Researcher: The target is 6-carboxy-5,6,7,8-tetrahydropterin synthase, or possibly one domain of it, and the binder is a 75-residue minibinder.

Target sequence: MYEVRVEADFVAAHFLTDYHGKCERLHGHNYRVLAHAQGTELDEGGMLFDFGILKKALREVCAQLDHRNLNDFSFFNGNPSAERIAEFIFTEIKKLSPDCPLVAVDVYETPTSRARFYQENRLVLKS

Starting binder: GPEDEAERRELKKQFAEAMKELYEIDSEMAKSIFEDMKKIDFSEYTVEEEREHLKDFKKMVNFFKKNYREFLARR

Co-folded model of the target and the binder:
Amino acid sequence: MYEVRVEADFVAAHFLTDYHGKCERLHGHNYRVLAHAQGTELDEGGMLFDFGILKKALREVCAQLDHRNLNDFSFFNGNPSAERIAEFIFTEIKKLSPDCPLVAVDVYETPTSRARFYQENRLVLKS
Amino acid sequence: GPEDEAERRELKKQFAEAMKELYEIDSEMAKSIFEDMKKIDFSEYTVEEEREHLKDFKKMVNFFKKNYREFLARR
């Protein structure tokens, strides 16, 4: 089993829409994002998948989110949680690189708080 | 009462100042944030709640000031 991992980041804002039925409060994070591809077969050049292609796709999706109020994105349905952001980024990378064996996207809201979106049947996790 | 109303006027002034700072950081993001802020009905807030809302807003503006510069430096 081989893994390729790339990283990007972005800074964005959002409002919490259901906080105690009152008080929408502005939040912002420097989001760190990891994209993971996995597989068992390499191409003739000995690569699972080109780092440059995957990194470019990740950077393009992060650029869509960067310096934005995430409440503007209908995908998040008013709740741009790290979980939903990870799902959005996964979905958009698959659109940009359909042949990428993408298995997971991690989104860190802080250095110690991570959410992950993944395809359960394809991910080999290390704890 | 009259003391609460004087404080609410001061809070609104400080909010406007903080909003101007956000526009200086990124005008398009600030416009979007301002549109969402206009949806908040402050008549349902106590003065204490309005004060805490402003405090949190100022913290986030300061966060963007710091992180916008750090983000640009990494590019």
């Amino acid at each position: 089993m081989y893994e390729v991992r790339v990283e990007a980041d972005f800074v964005a804002a959002h409002f919490l829409t259901d906080y105690h039925g009152k008080c929408e409060r502005l939040h912002g994070h420097n989001y760190r994002v990891l994209a993971h591809a996995q597989g068992t077969e390499l191409d003739e050049g000995g690569m699972l998948f080109d780092f440059g292609i995957l990194k470019k796709a990740l950077r393009e999706v992060c650029a869509q989110l960067d310096h934005r109020n995430l409440n503007d994105f209908s995908f998040f349905n008013g709740n741009p949680s790290a979980e939903r952001i990870a799902e959005f980024i996964f979905t958009e990378i698959k659109k940009l690189s359909p042949d990428c064996p993408l298995v997971a996207v991690d989104v860190y809201e802080t250095p110690t708080s991570r959410a992950r979106f993944y395809q359960e049947n394809r991910l080999v996790l290390k704890s | 009462g009259p003391e609460d109303e004087a404080e609410r006027r001061e809070l609104k002034k400080q909010f406007a100042e903080a909003m101007k700072e956000l526009y200086e950081i990124d005008s398009e993001m600030a416009k979007s944030i301002f549109e969402d802020m206009k949806k908040i009905d402050f008549s349902e807030y106590t003065v204490e709640e309005e004060r805490e809302h402003l405090k949190d807003f100022k913290k986030m503006v300061n966060f963007f000031k710091k992180n916008y510069r750090e983000f640009l430096a990494r590019r």

What does the site look like?

Modeller: It spans strand segments around Val11 to Phe15 and Glu24 to Asn30, plus a loop from Asp66 to Asn69 that leads into a helix at Asn71 and Asp72. Every structure and every judgment about binding here comes from computation, with nothing measured. The starting binder has no reliable predicted placement on the target.

Researcher: What happens with tryptophan in place of the binder's Phe63?

Modeller: It ranks lower than the start. The change enlarges an aromatic side chain in the third helix, but neither version docks convincingly, so contacts cannot explain the drop.

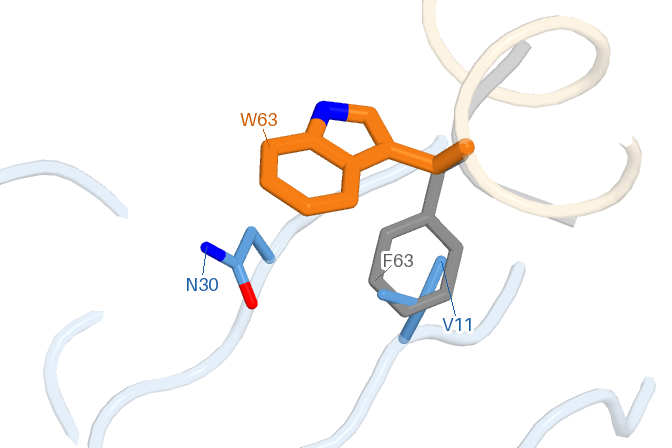
Tryptophan in place of Phe63 near target Val11 and Asn30, with the old binder laid onto the new pose; close-ups show old side chains in gray, new ones in orange and target residues in blue. In every panel, a dashed line is a polar contact in that particular model; the text counts only contacts that most of the models share.

Researcher: And leucine in place of Asp26?

Modeller: That underperforms in silico. A binder loop trades a negative charge for a hydrophobic group, and the placement stays uncertain.

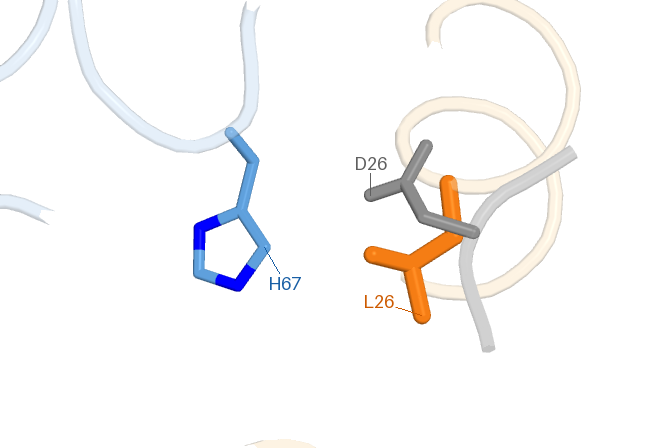
Leucine in place of Asp26, with target His67.

Researcher: How about arginine in place of Ile33, with valine in place of Met37?

Modeller: The pair is predicted to be harmful. The second helix gains a charge and loses hydrophobic bulk, but there is no dependable interface to interpret, and neither change can be singled out.

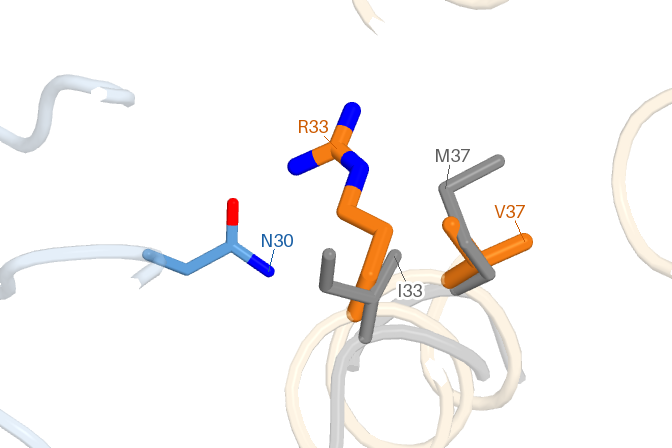
Arginine in place of Ile33 and valine in place of Met37 near target Asn30, with the old binder laid onto the new pose.

Researcher: What about lysine in place of Phe57 and alanine in place of Arg74?

Modeller: This design ranks below the start. The third helix swaps a ring for a charge and the tail loses a charge, while the binder remains without a settled position.

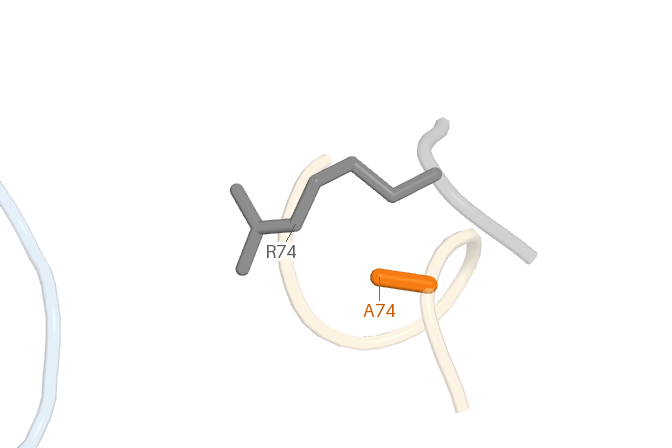
Alanine in place of Arg74, with the old binder laid onto the new pose and no target residue close enough to draw.

Researcher: Suppose leucine in place of Asp26 comes with leucine in place of Phe71?

Modeller: Together they underperform the start in silico. Both lie in binder loops, and the docking is too uncertain to show what the smaller side chain at 71 contributes.

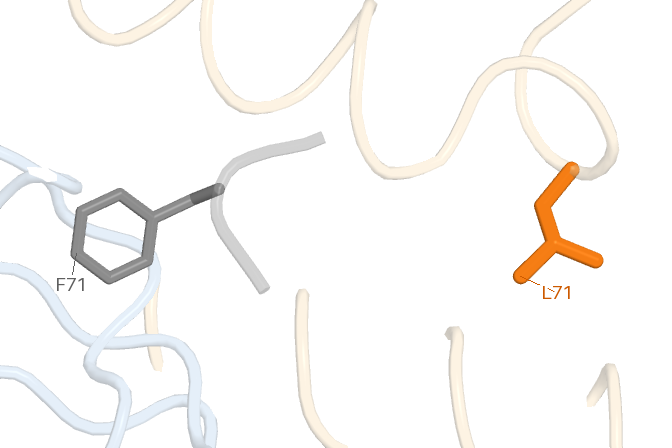
Leucine in place of Phe71, with the old binder laid onto the new pose and no target residue close enough to draw.

Researcher: What does tryptophan in place of Asp36 do?

Modeller: It is predicted to be harmless, ranking about level with the start. Replacing this acid in the second helix with a large ring does not settle the binder onto the target, and the change is not kept.

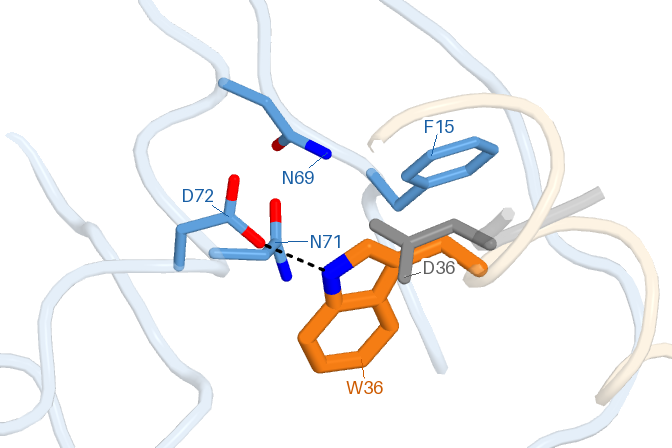
Tryptophan in place of Asp36, with target Phe15, Asn69, Asn71 and Asp72.

Researcher: And glutamate in place of Met29, with leucine in place of Glu52?

Modeller: The combination ranks lower. It adds an acid to the second helix and removes one from the third, with no trustworthy contacts to say which matters.

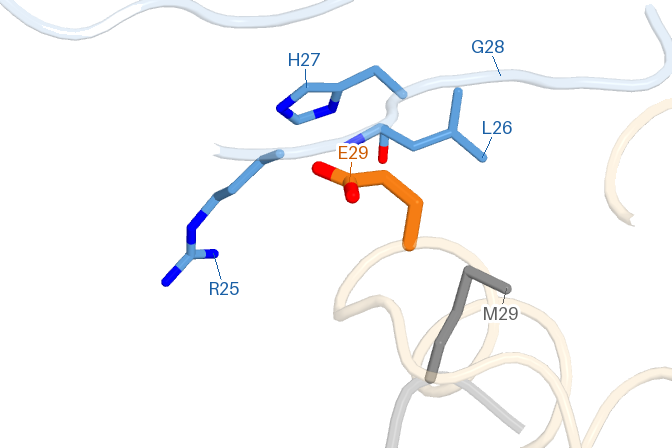
Glutamate in place of Met29 near target Arg25, Leu26, His27 and Gly28, with the old binder laid onto the new pose.

Researcher: How does phenylalanine in place of Asp26 fare?

Modeller: It is predicted to be harmful, and the placement is still unresolved. Since leucine also does worse here, this loop may prefer a small polar residue, perhaps for the binder's own shape.

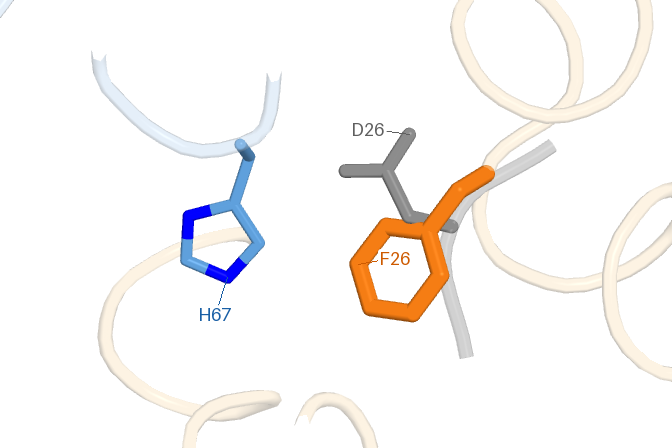
Phenylalanine in place of Asp26, with target His67.

Researcher: What about histidine in place of Asp36?

Modeller: That outperforms the start in silico and becomes the working design. The binder now has a credible pose, in which His36 rests against the target's Phe15 and Glu24 and forms a hydrogen bond with Glu24. Aspartate would probably repel that acid. Tryptophan also removes the charge without helping, so the benefit likely depends on histidine's compact ring and the position of its hydrogen-bonding nitrogens.

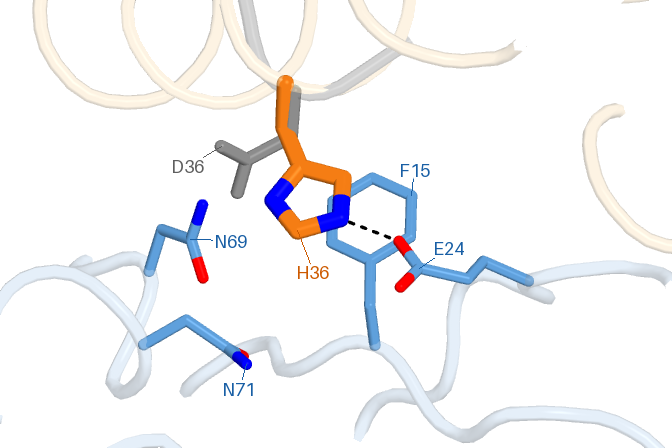
Histidine in place of Asp36, with target Phe15, Glu24, Asn69 and Asn71.

Researcher: On that background, what about leucine in place of both Met29 and Phe63?

Modeller: The pair is predicted to be helpful, and both join the working design. Leu29 keeps methionine's contacts with the target's His67 and Arg68 and adds Asn69. Leu63 still lies against target Val11, Gly28 and His29, but no longer reaches Asn30.

Nearby, binder Phe64 shifts from Gly28 to His67, binder Met60 leaves His27, and binder His53 loses a hydrogen bond to the Glu24 backbone. The leucines may seat the helices better against the target's strands and loop, though neither can take the credit alone.

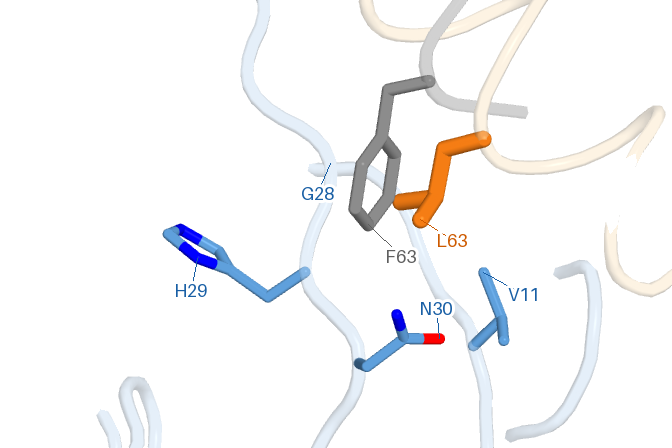
Leucine in place of Phe63, with target Val11, Gly28, His29 and Asn30.

Researcher: What happens with asparagine in place of Ser32?

Modeller: It ranks far below the working design. Serine, in the second helix, forms hydrogen bonds with the target's Asn69 and Asp72, and asparagine keeps both partners. However, binder Ile33 loses touch with target Phe15. The larger side chain may nudge the helix away, although the contacts hardly account for so steep a fall.

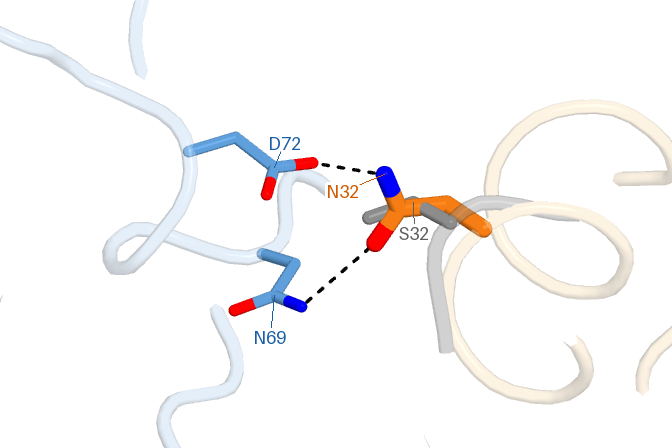
Asparagine in place of Ser32, with target Asn69 and Asp72.

Researcher: And arginine in place of Ser32, with leucine in place of Tyr68?

Modeller: This underperforms in silico by a wide margin. The binder no longer docks reliably, so neither serine's hydrogen bonds nor the loop tyrosine's glancing contact with target His67 has a clear replacement. Arginine might seem a natural partner for target Asp72, but the asparagine result suggests there is little room here. The change at 68 may also contribute.

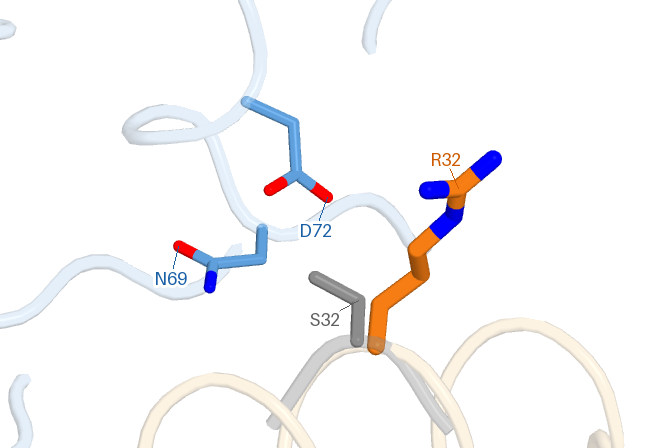
Arginine in place of Ser32, with target Asn69 and Asp72.

Researcher: What does lysine in place of Phe57 do by itself?

Modeller: It is predicted to be harmful. Phenylalanine presses against the target's Leu26, whereas lysine only grazes it. Binder Met60 regains target His27, but that apparently cannot make up for uncovering a hydrophobic side chain.

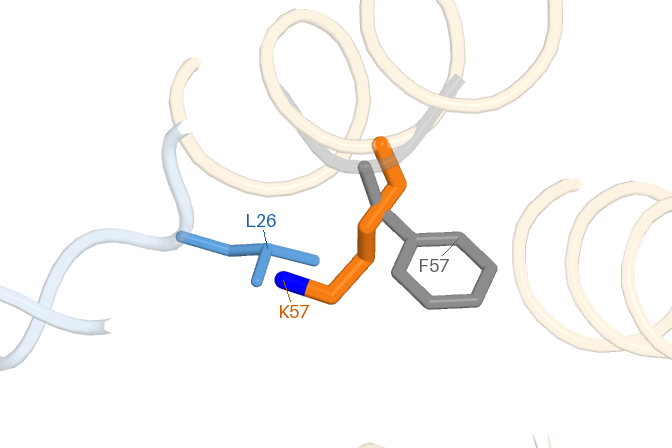
Lysine in place of Phe57, with target Leu26.

Researcher: How about glutamate in place of Leu29, with arginine in place of Glu49?

Modeller: The working design ranks higher than this one. Glu29 still touches target His67 and Arg68, makes a salt bridge with Arg68, and trades leucine's packing on Asn69 for a hydrogen bond to its backbone. But it also sits close to the negative charge of target Asp72. Binder Phe64 gains a backbone hydrogen bond to His67, while binder Phe71 loses contact with that residue.

Repulsion and the cost of stripping water from an acid may outweigh the new bonds. Position 49, in the third helix, has no consistent target contact in either version, but an effect from arginine cannot be excluded.

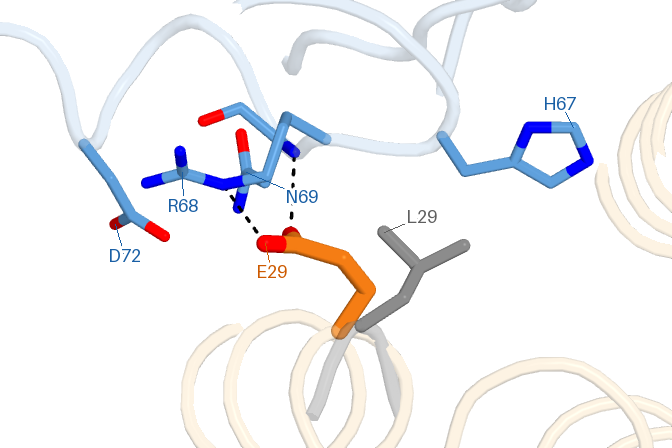
Glutamate in place of Leu29, with target His67, Arg68, Asn69 and Asp72.

Researcher: And lysine in place of Met60?

Modeller: Lysine underperforms in silico. Methionine, in the third helix, covers the target's Ala13 and Leu26. Lysine stays against Leu26 and hydrogen-bonds to its backbone, but gives up Ala13, and binder Leu63 comes away from Val11, Gly28 and His29.

There are gains elsewhere: binder Glu49 forms a salt bridge with target Lys22, His53 recovers its bond to the Glu24 backbone, and Tyr68 meets His67. The result suggests that close nonpolar contact along the strands is worth more than these additions.

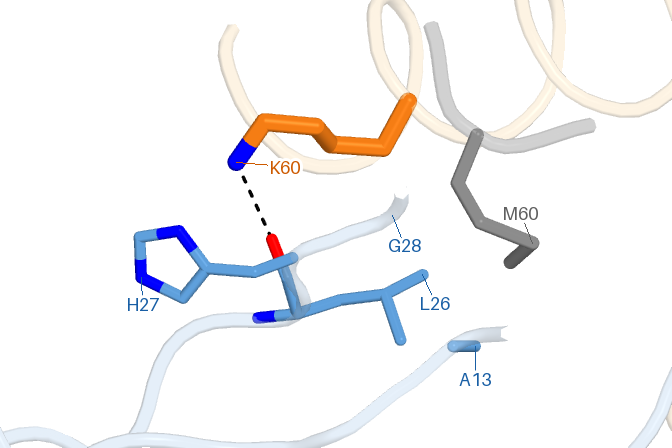
Lysine in place of Met60, with target Ala13, Leu26, His27 and Gly28.

Researcher: What about phenylalanine in place of His53?

Modeller: It ranks higher and is carried into the working design. Histidine only brushes the target's Glu24, while phenylalanine nestles among Phe15, Glu24, Arg25 and Leu26. Binder Asp56 also comes against target His27. The nonpolar ring probably fills a space bordered by hydrophobic side chains and the carbon portions of the charged ones.

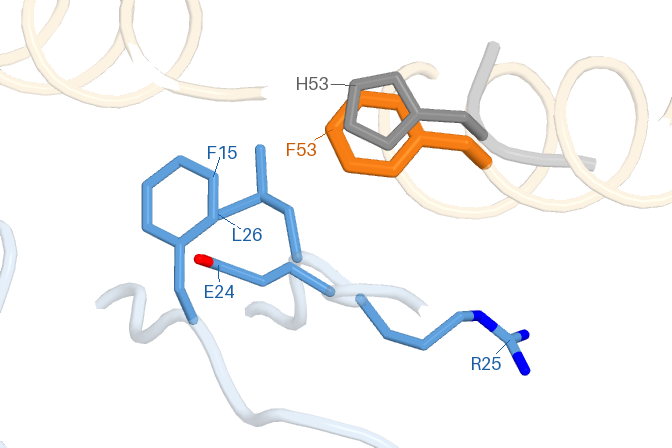
Phenylalanine in place of His53, with target Phe15, Glu24, Arg25 and Leu26.

Researcher: And threonine in place of Ala18, with alanine in place of Tyr68?

Modeller: These are predicted to be helpful together, and both are kept. Position 18, in the first helix, makes no lasting target contact before or after. Tyr68 has none in the preceding design either, and alanine just skims target His67. Binder Ile33, meanwhile, gains target Leu26 and Asn69. A subtle repositioning is plausible, but the contacts do not reveal which change is responsible.

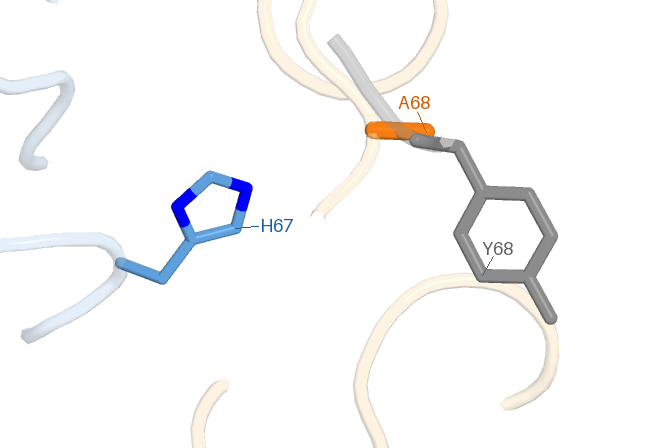
Alanine in place of Tyr68, with target His67.

Researcher: Which design is best overall?

Modeller: The one just described, carrying Thr18, Leu29, His36, Phe53, Leu63 and Ala68. It far outperforms the start in silico, and its interface is predicted with confidence.

Its sequence: GPEDEAERRELKKQFAETMKELYEIDSELAKSIFEHMKKIDFSEYTVEEEREFLKDFKKMVNLFKKNAREFLARR

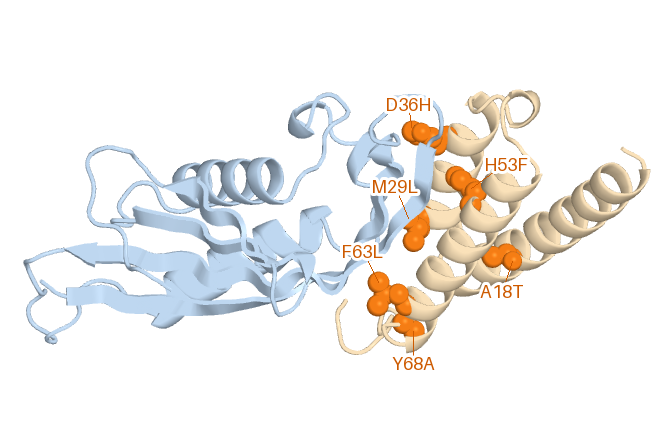
The whole final complex, with the target in pale blue, the binder in pale orange and side chains that differ from the start as orange spheres.

Researcher: So what does this target want from a binder?

Modeller: The predictions favor a largely hydrophobic face built from the second and third helices. Binder Ile33, Phe53, Phe57 and Met60 surround target Leu26, with Ile33 and Phe53 also covering Phe15. Met37 and Ile40 add to that cover, though neither is changed in isolation. Leu63 and Phe64 continue the surface over target Val11, and Leu29 lies along the loop from His67 to Asn69.

Polar groups are favored at particular spots: histidine at 36 to bond with target Glu24, and a small serine at 32 to bond with Asn69 and Asp72. Binder Asp56 also forms a modelled salt bridge with Arg25.

The predictions argue against lysine at 57 or 60, larger residues at 32 and, less firmly, glutamate at 29. Here, a new salt bridge or hydrogen bond is no guarantee of better predicted binding, especially when it comes at the expense of hydrophobic packing.